Antibody variants against a bacterial aryl-sulfate sulfotransferase

The target is a bacterial aryl-sulfate sulfotransferase, possibly just one domain of it: MSGGRIVKRSVLLAGHRTSVSIEEPFWDALKDMARARGLSLNSLIAQIDAERQDANLSSAIRVAVLAHYQDRDLAALRAG

The starting antibody Fv has a heavy chain (HC) and a light chain (LC), each numbered sequentially: VH: QVQLVQSGAEVKKPGSSVKVSCKASGYTSDFYYDNWVRQAPGQGLEWMGEIDAENDDTYYNEKFKAKATITADKSTSTAYMELSSLRSEDTAVYYCARAYHFSLRKMKYWGQGTTVTVSS VL: DIQMTQSPSSLSASVGDRVTITCRASQDIRNRLNWYQQKPGKAPKLLIYYASLLQSGVPSRFSGSGSGTDFTFTISSLQPEDIATYFCQQINAFPFTFGGGTKVEIK

Folding the sequences together gives this model.
């Protein structure tokens, strides 16, 4: 239980402030993903939000982080 | 909500080529994979390949590598698949399906399918 | 290529019956398996992803389980609108191969 402290953060989405409660390792991964794509963190979250449909935003972010690393696994298998 | 609309049915002669389009409407983003799936009459589904809209990287099922060319125009949110040197066994319904980068590669959005009939 | 062996190829059941379909992968695919429903003349519809996760808007009578090489798809109480062909698909490695399909009919 000690591996991921949940921290509440405010983000701006479509002109509205929304709260995200997420473990620091997921937040750090999200920052890395934004940097890799040349996006601001807020822009990346907005794109995740637009596709999340029924999932709450924190859950959608966790899934997006998971998807990012799985896509890297597929790229690694292709290379070698 | 995303809708994928494919180009209309085609009747082609052996040896010719066909280019099928798949245009997305509704929400659009640059971070998706467009997949192509074939279904011959009365048969199951076959995954043909994908294109990553972010960077135009493609991966082909080896079975279709010499047959199919997959491209995309992200300015119009449209994917294309061209089939060359058509033969009668290329008669099938061809589907496009979209998976967003952030959604575990689940192919949630499907086009209505394009029937390609190859006959002499 | 990873082969997906789906069984049975067809089945008939009564409304209200529990229906079970299996997929077996030729190698370990962890939990990277999707289940689709396809009605005649229509595109496939995603029902289950990651072997067991229910896609948004899909009725809860549909479920999936399994990991590794052996996977199960279940309709807990068959309804008339569930007449369709069901496909599994692995997304663990390219190419993302499908099972052969299971046609479900009402007796």
């Amino acid at each position: 239980m000690s591996g991921g402290r949940i921290v509440k953060r405010s983000v701006l989405l479509a002109g509205h402030r929304t709260s995200v409660s997420i473990e620091e390792p997921f937040w750090d991964a999200l920052k890395d993903m934004a940097r890799a794509r040349g996006l601001s963190l807020n822009s990346l979250i907005a794109q995740i939000d637009a596709e999340r449909q029924d999932a709450n935003l924190s859950s959608a972010i966790r899934v997006a982080v998971l998807a990012h690393y799985q896509d890297r696994d597929l790229a690694a298998l292709r290379a070698g | 909500q995303v809708q994928l609309v494919q180009s209309g049915a085609e009747v082609k002669k052996p040896g010719s080529s066909v280019k099928v389009s798949c245009k997305a409407s509704g929400y659009t983003s640059d971070f998706y994979y467009d997949n192509w799936v074939r279904q011959a009459p009365g048969q199951g589904l076959e995954w043909m390949g994908e294109i990553d809209a972010e960077n135009d990287d493609t991966y082909y099922n080896e079975k279709f590598k010499a047959k199919a060319t997959i491209t995309a125009d992200k300015s119009t949110s449209t994917a294309y698949m061209e089939l060359s040197s058509l033969r009668s066994e290329d008669t099938a319904v061809y589907y496009c399906a979209r998976a967003y980068h952030f959604s575990l590669r689940k192919m949630k959005y499907w086009g209505q399918g394009t029937t390609v009939t190859v006959s002499s | 290529d990873i082969q997906m062996t789906q069984s049975p190829s067809s089945l008939s059941a009564s409304v209200g019956d529990r229906v079970t379909i299996t997929c077996r992968a030729s190698q370990d695919i962890r939990n990277r398996l999707n289940w689709y429903q396809q009605k005649p003349g229509k595109a496939p519809k995603l029902l289950i992803y990651y072997a067991s996760l229910l896609q948004s808007g899909v009725p809860s009578r549909f479920s999936g389980s399994g990991s590794g090489t052996d996977f199960t798809f279940t309709i807990s109480s068959l309804q008339p609108e569930d007449i369709a062909t069901y496909f599994c698909q692995q997304i663990n490695a390219f190419p993302f191969t499908f099972g052969g399909g299971t046609k479900v009919e009402i007796k």

Every structure and binding change here is a computational prediction, not something seen in an experiment.

Q: In which direction is HC E54D/Y100L predicted to shift affinity for the target?

A: Neither; affinity is likely about unchanged. HC E54, in CDR-H2, forms a salt bridge with target R37, which the shorter aspartate does not maintain. In CDR-H3, leucine rests against target E51 as the tyrosine does. Elsewhere, LC S56 picks up target Q53 and HC R105 lets go of target L74. The salt bridge looks dispensable, unless the other changes make up for it. The starting design remains the reference, the best so far, on which each mutant is built.

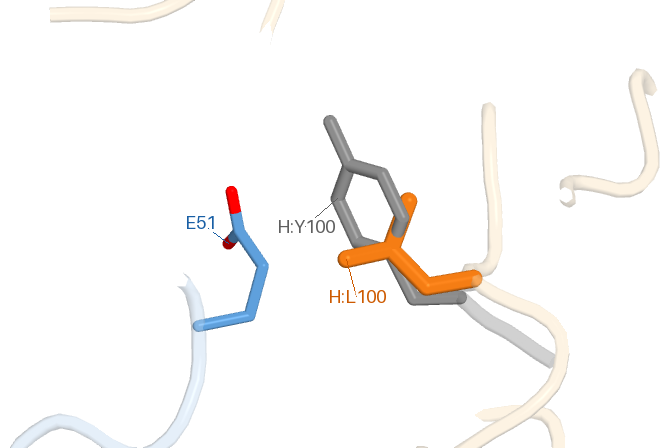
HC Y100L beside target E51, with the old side chain in gray, the new one in orange and the target's residues in blue. Here and below, any dashes link polar atoms that lie close in one sampled model; the text counts only contacts that most of the models share.

Q: True or false: HC F102G with LC Y50N would cost the binder some of its predicted binding.

A: True, a great deal is predicted to be lost. HC F102, in CDR-H3, nestles among target M33, R37, L44, Q47, I48 and A64, and LC Y50, in CDR-L2, hydrogen-bonds to target Q70. The mutant cannot be placed reliably on the target. Glycine would leave a largely hydrophobic pocket empty and loosen the loop, a plausible cause, though the two replacements are not separated. Neither is kept.

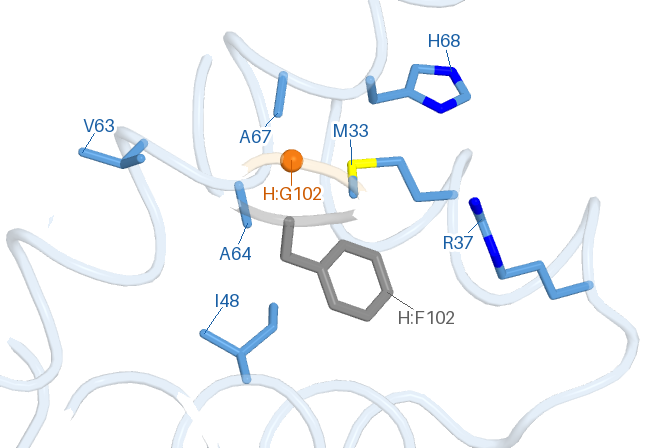
HC F102G laid onto the reference pose, with target M33, R37, I48, V63, A64, A67 and H68.

Q: Give a verdict on HC Y59D with LC L53I: tighter, looser or the same predicted binding?

A: Tighter, as modelled. HC Y59, in CDR-H2, leans on target R78; aspartate keeps that contact and adds a salt bridge. LC position 53, in CDR-L2, makes no lasting contact as either leucine or isoleucine. HC D30 also gains a backbone hydrogen bond to target Q47. The new charge pair is the likeliest explanation, but it is not tested alone. This mutant becomes the reference.

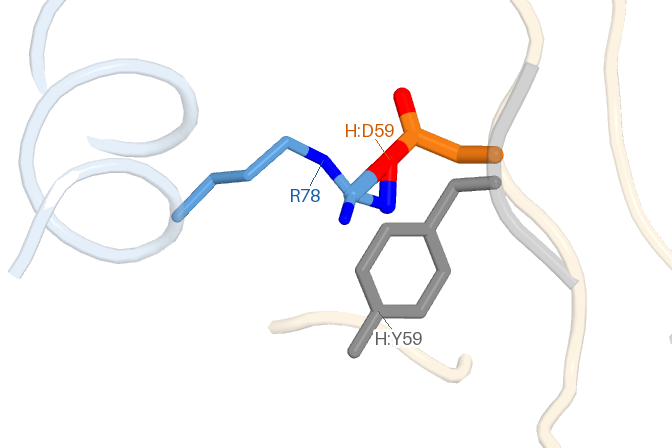
HC Y59D beside target R78.

Q: Which way should HC D59W with LC Y50F move the computed affinity?

A: Neither way; it likely stays about level. Tryptophan gives up the salt bridge with target R78 but still lies against that residue, and LC F94 joins it there. LC F50 keeps the tyrosine's contacts with target L66 and Q70, minus the hydrogen bond to Q70. Aromatic rings sit well against arginine, so they may stand in for the charge pair. The reference is unchanged.

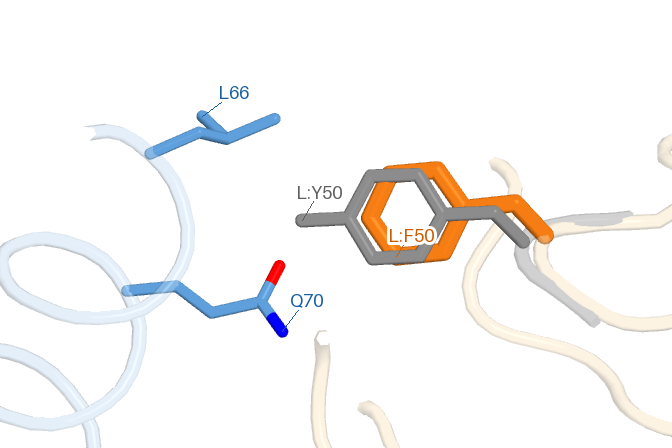
LC Y50F with target L66 and Q70.

Q: True or false: HC Y33K is expected to weaken binding.

A: False; predicted binding is retained. HC Y33, in CDR-H1, both touches and hydrogen-bonds to target D71. Lysine only grazes that aspartate, despite their opposite charges. The tyrosine's contacts thus seem nonessential, and a nearby positive charge does not guarantee a salt bridge. The reference keeps Y33.

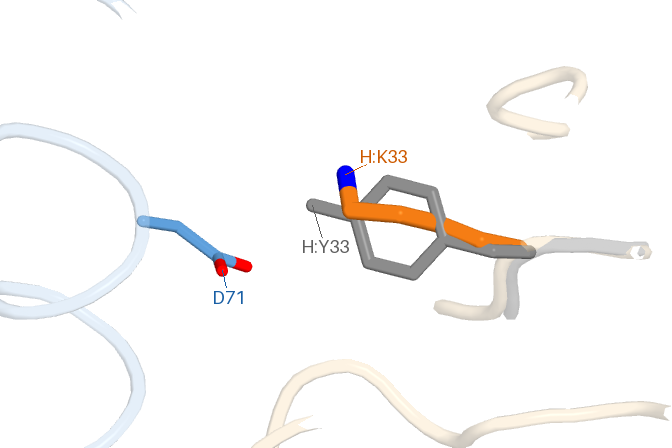
HC Y33K near target D71.

Q: Does HC Y100S make modelled binding tighter, looser or the same?

A: Tighter, by prediction. Serine stays in contact with target E51, and HC Y27, in CDR-H1, now touches and hydrogen-bonds to that glutamate. HC F102 loses its contact with target M33. A small side chain probably makes room for HC Y27 to reach the carboxylate, which the bulkier leucine tried earlier does not bring about. The mutant is the new reference.

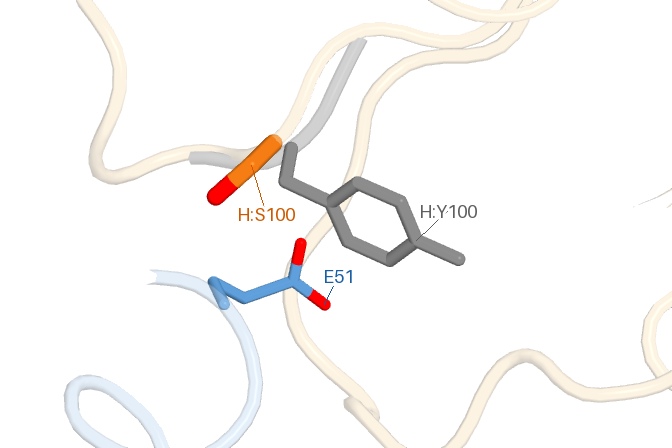
HC Y100S beside target E51.

Q: Predict the direction in which HC D30N/F31Y shifts affinity.

A: Neither direction; affinity is likely much the same. Both positions lie in CDR-H1. HC D30 has a backbone hydrogen bond to target Q47, whereas asparagine only brushes it. HC Y31 covers target R37, L39 and Q47 just as phenylalanine does, suggesting that the ring does the work and the hydroxyl adds little. Neither replacement is carried forward.

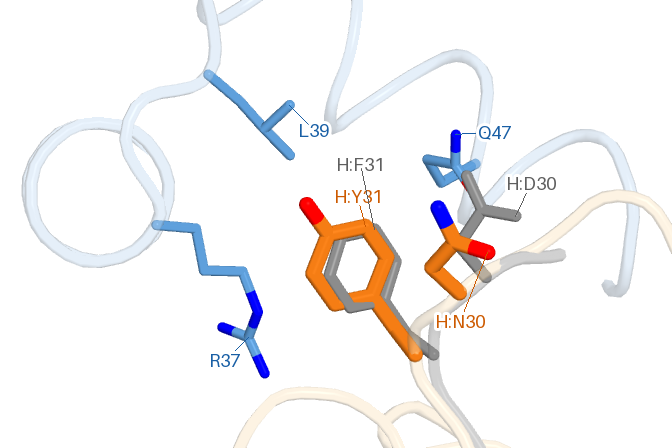
HC D30N/F31Y with target R37, L39 and Q47.

Q: True or false: HC S103T with LC A93S would reduce computed binding.

A: False; the binder is predicted to gain. HC S103, in CDR-H3, skims target V63 and A67, and threonine skims E51 as well. LC position 93, in CDR-L3, is marginally in touch with target L74 before and after. HC R105 settles against target D71 and LC S56 against target Q53, while hydrogen bonds from HC D30 to target Q47 and from HC K108 to target Q53 disappear. These contacts do not clearly explain the gain. Both replacements enter the reference.

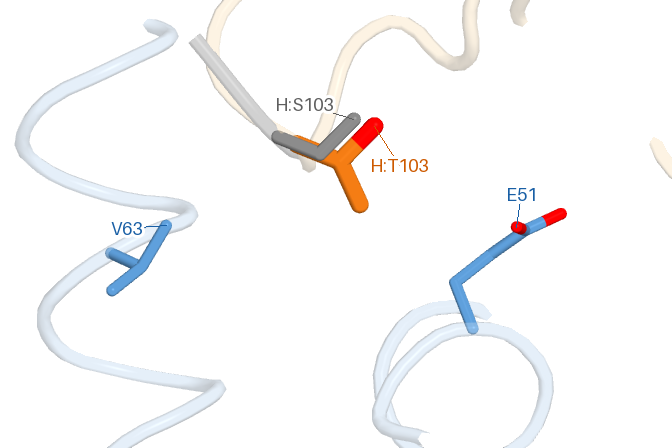
HC S103T with target E51 and V63.

Q: What is the predicted verdict on HC F31G/R105F: tighter, looser or the same?

A: Much looser, as computed. Glycine removes the ring that covers target R37, L39 and Q47. HC R105, in CDR-H3, lies along target D71 and L74 and forms a salt bridge with D71, which phenylalanine cannot do. No dependable bound arrangement emerges for the mutant. Either loss could be responsible, or both, and the reference stands.

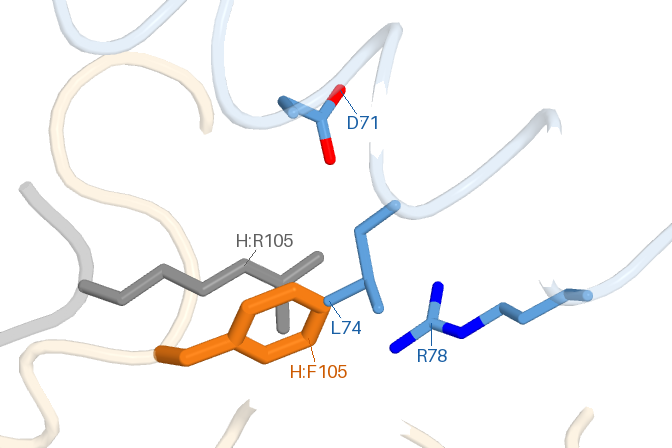
HC R105F with target D71, L74 and R78.

Q: In which direction would HC H101F send the modelled affinity?

A: Downward; affinity likely drops sharply. HC H101, in CDR-H3, hydrogen-bonds to target R37, whereas phenylalanine merely rests against it. HC R105 loses its close fit against target D71 and LC S56 its contact with target Q53, although HC D30 regains its backbone bond to target Q47. The site seems to suit a compact, polar ring, and a larger one may unsettle the loop. Histidine stays.

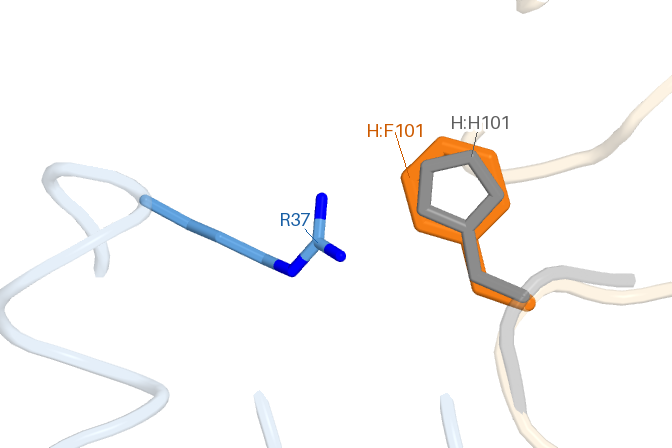
HC H101F beside target R37.

Q: True or false: the predictions have HC S100E/F102W giving up some binding.

A: True, and the predicted loss is large. HC S100 sits against target E51, and HC F102 against target L44, Q47, I48 and A64; the mutant has no trustworthy placement. Glutamate would put like charges together, and tryptophan may overfill the pocket, but their effects cannot be told apart. Both are dropped.

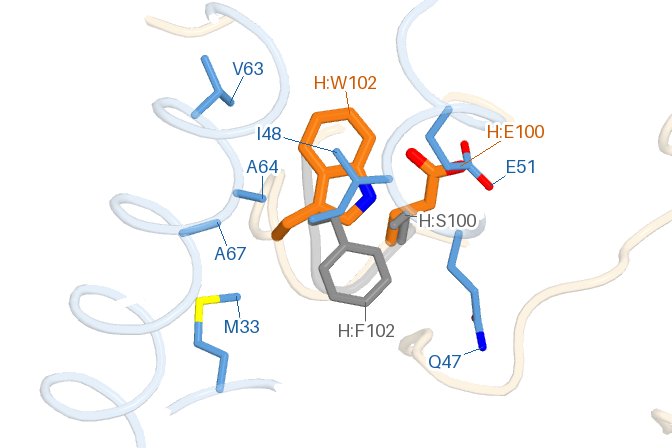
HC S100E/F102W laid onto the reference pose, with target M33, Q47, I48, E51, V63, A64 and A67.

Q: Give a verdict on HC D57F with LC S93T: is binding expected to be tighter, looser or the same?

A: About the same, in the model. HC D57, in CDR-H2, trades a salt bridge with target R78 for a ring against it. LC T93 remains at the fringe of target L74, and HC R105 fits less closely against target D71. As at HC position 59, the arginine appears to accept either an acid or an aromatic partner. The reference does not change.

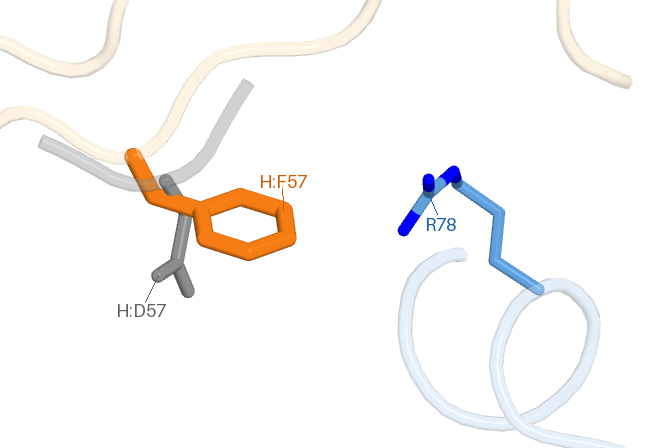
HC D57F beside target R78.

Q: Predict which way HC S29K moves affinity.

A: Downward; affinity likely drops. HC S29, in CDR-H1, hydrogen-bonds to target Q47. Lysine instead stretches over target A50 and E51, forming a salt bridge with E51. HC D30 gains hydrogen bonds to target Q47, and HC F102 regains target M33. The added contacts do not explain the decline; perhaps an exposed bridge from a flexible side chain is worth less than serine's short bond. Serine is kept.

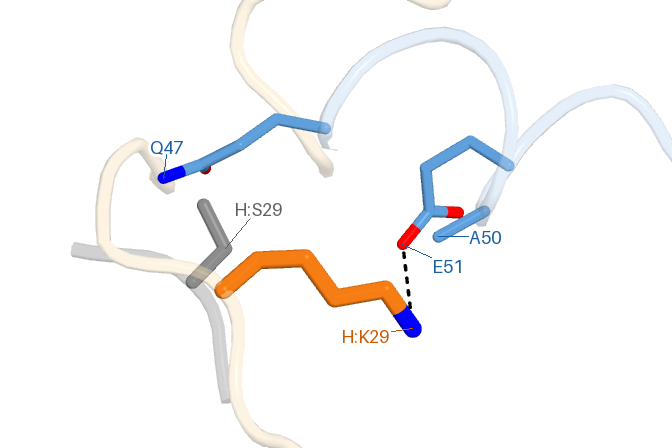
HC S29K with target Q47, A50 and E51.

Q: True or false: HC Y33Q/H101Y would take away some predicted binding.

A: True, much of it is predicted to go. HC Q33 loses the tyrosine's hold on target D71. HC Y101 preserves a hydrogen bond to target R37 but also presses against target H68 and D71. HC D52 ends up near the like-charged target D71, HC S100 leaves target E51, and HC R105 loosens against D71, while HC D30 gains bonds to target Q47. Since lysine is tolerated at HC 33 and phenylalanine is not at HC 101, suspicion falls on the larger ring, without proof. A bond to target R37 is apparently not enough. The reference stands.

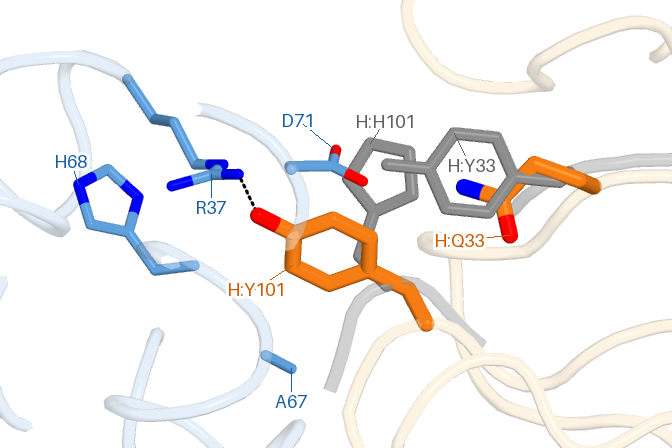
HC Y33Q/H101Y with target R37, A67, H68 and D71.

Q: Is computed binding tighter, looser or the same for HC S29R with LC S93Y?

A: Looser, by prediction. Arginine gives up serine's hydrogen bond to target Q47, lying across Q47, A50 and E51 and forming a salt bridge with E51. LC Y93 reaches target L77 instead of grazing L74. HC F102 regains target M33, and HC R105 fits less closely against target D71. The result echoes HC S29K, which points to the long basic residue, though the tyrosine may contribute. Neither is adopted.

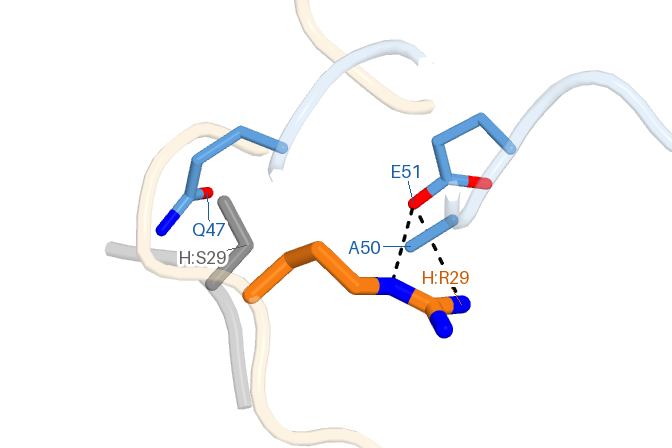
HC S29R with target Q47, A50 and E51.

The best design overall carries HC Y59D/Y100S/S103T and LC L53I/A93S. It is predicted to bind far better than the starting design, with a confidently modelled interface: VH: QVQLVQSGAEVKKPGSSVKVSCKASGYTSDFYYDNWVRQAPGQGLEWMGEIDAENDDTDYNEKFKAKATITADKSTSTAYMELSSLRSEDTAVYYCARASHFTLRKMKYWGQGTTVTVSS VL: DIQMTQSPSSLSASVGDRVTITCRASQDIRNRLNWYQQKPGKAPKLLIYYASILQSGVPSRFSGSGSGTDFTFTISSLQPEDIATYFCQQINSFPFTFGGGTKVEIK

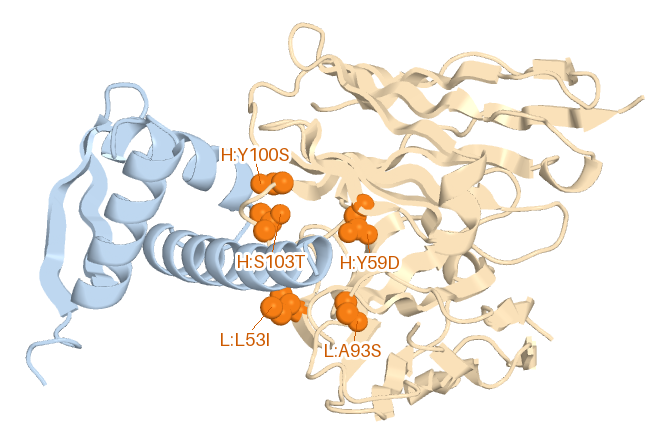
The whole final complex, with the target in pale blue, the binder in pale orange and the side chains that differ from the start as orange spheres.

Against this target, the predictions favor a CDR-H3 fitted closely to the helical surface. HC F102 occupies the pocket at target L44, Q47, I48 and A64, HC L104 covers target V63, L66 and A67, and HC R105 pairs with target D71. The clearest evidence from single replacements supports histidine at HC 101, facing target R37, and small serines at HC 100 and HC 29, near target E51 and Q47. Around this core, the predictions are content with an aromatic ring at HC 31 and LC 50, and with acids or aromatics at HC 57 and 59, opposite target R78.

They disfavor larger rings at HC 101 and long basic side chains at HC 29, even when these add a salt bridge. Glycine or tryptophan at HC 102, glutamate at HC 100, glycine at HC 31, phenylalanine at HC 105 and asparagine at LC 50 are also best avoided, though each is seen only in a double mutant.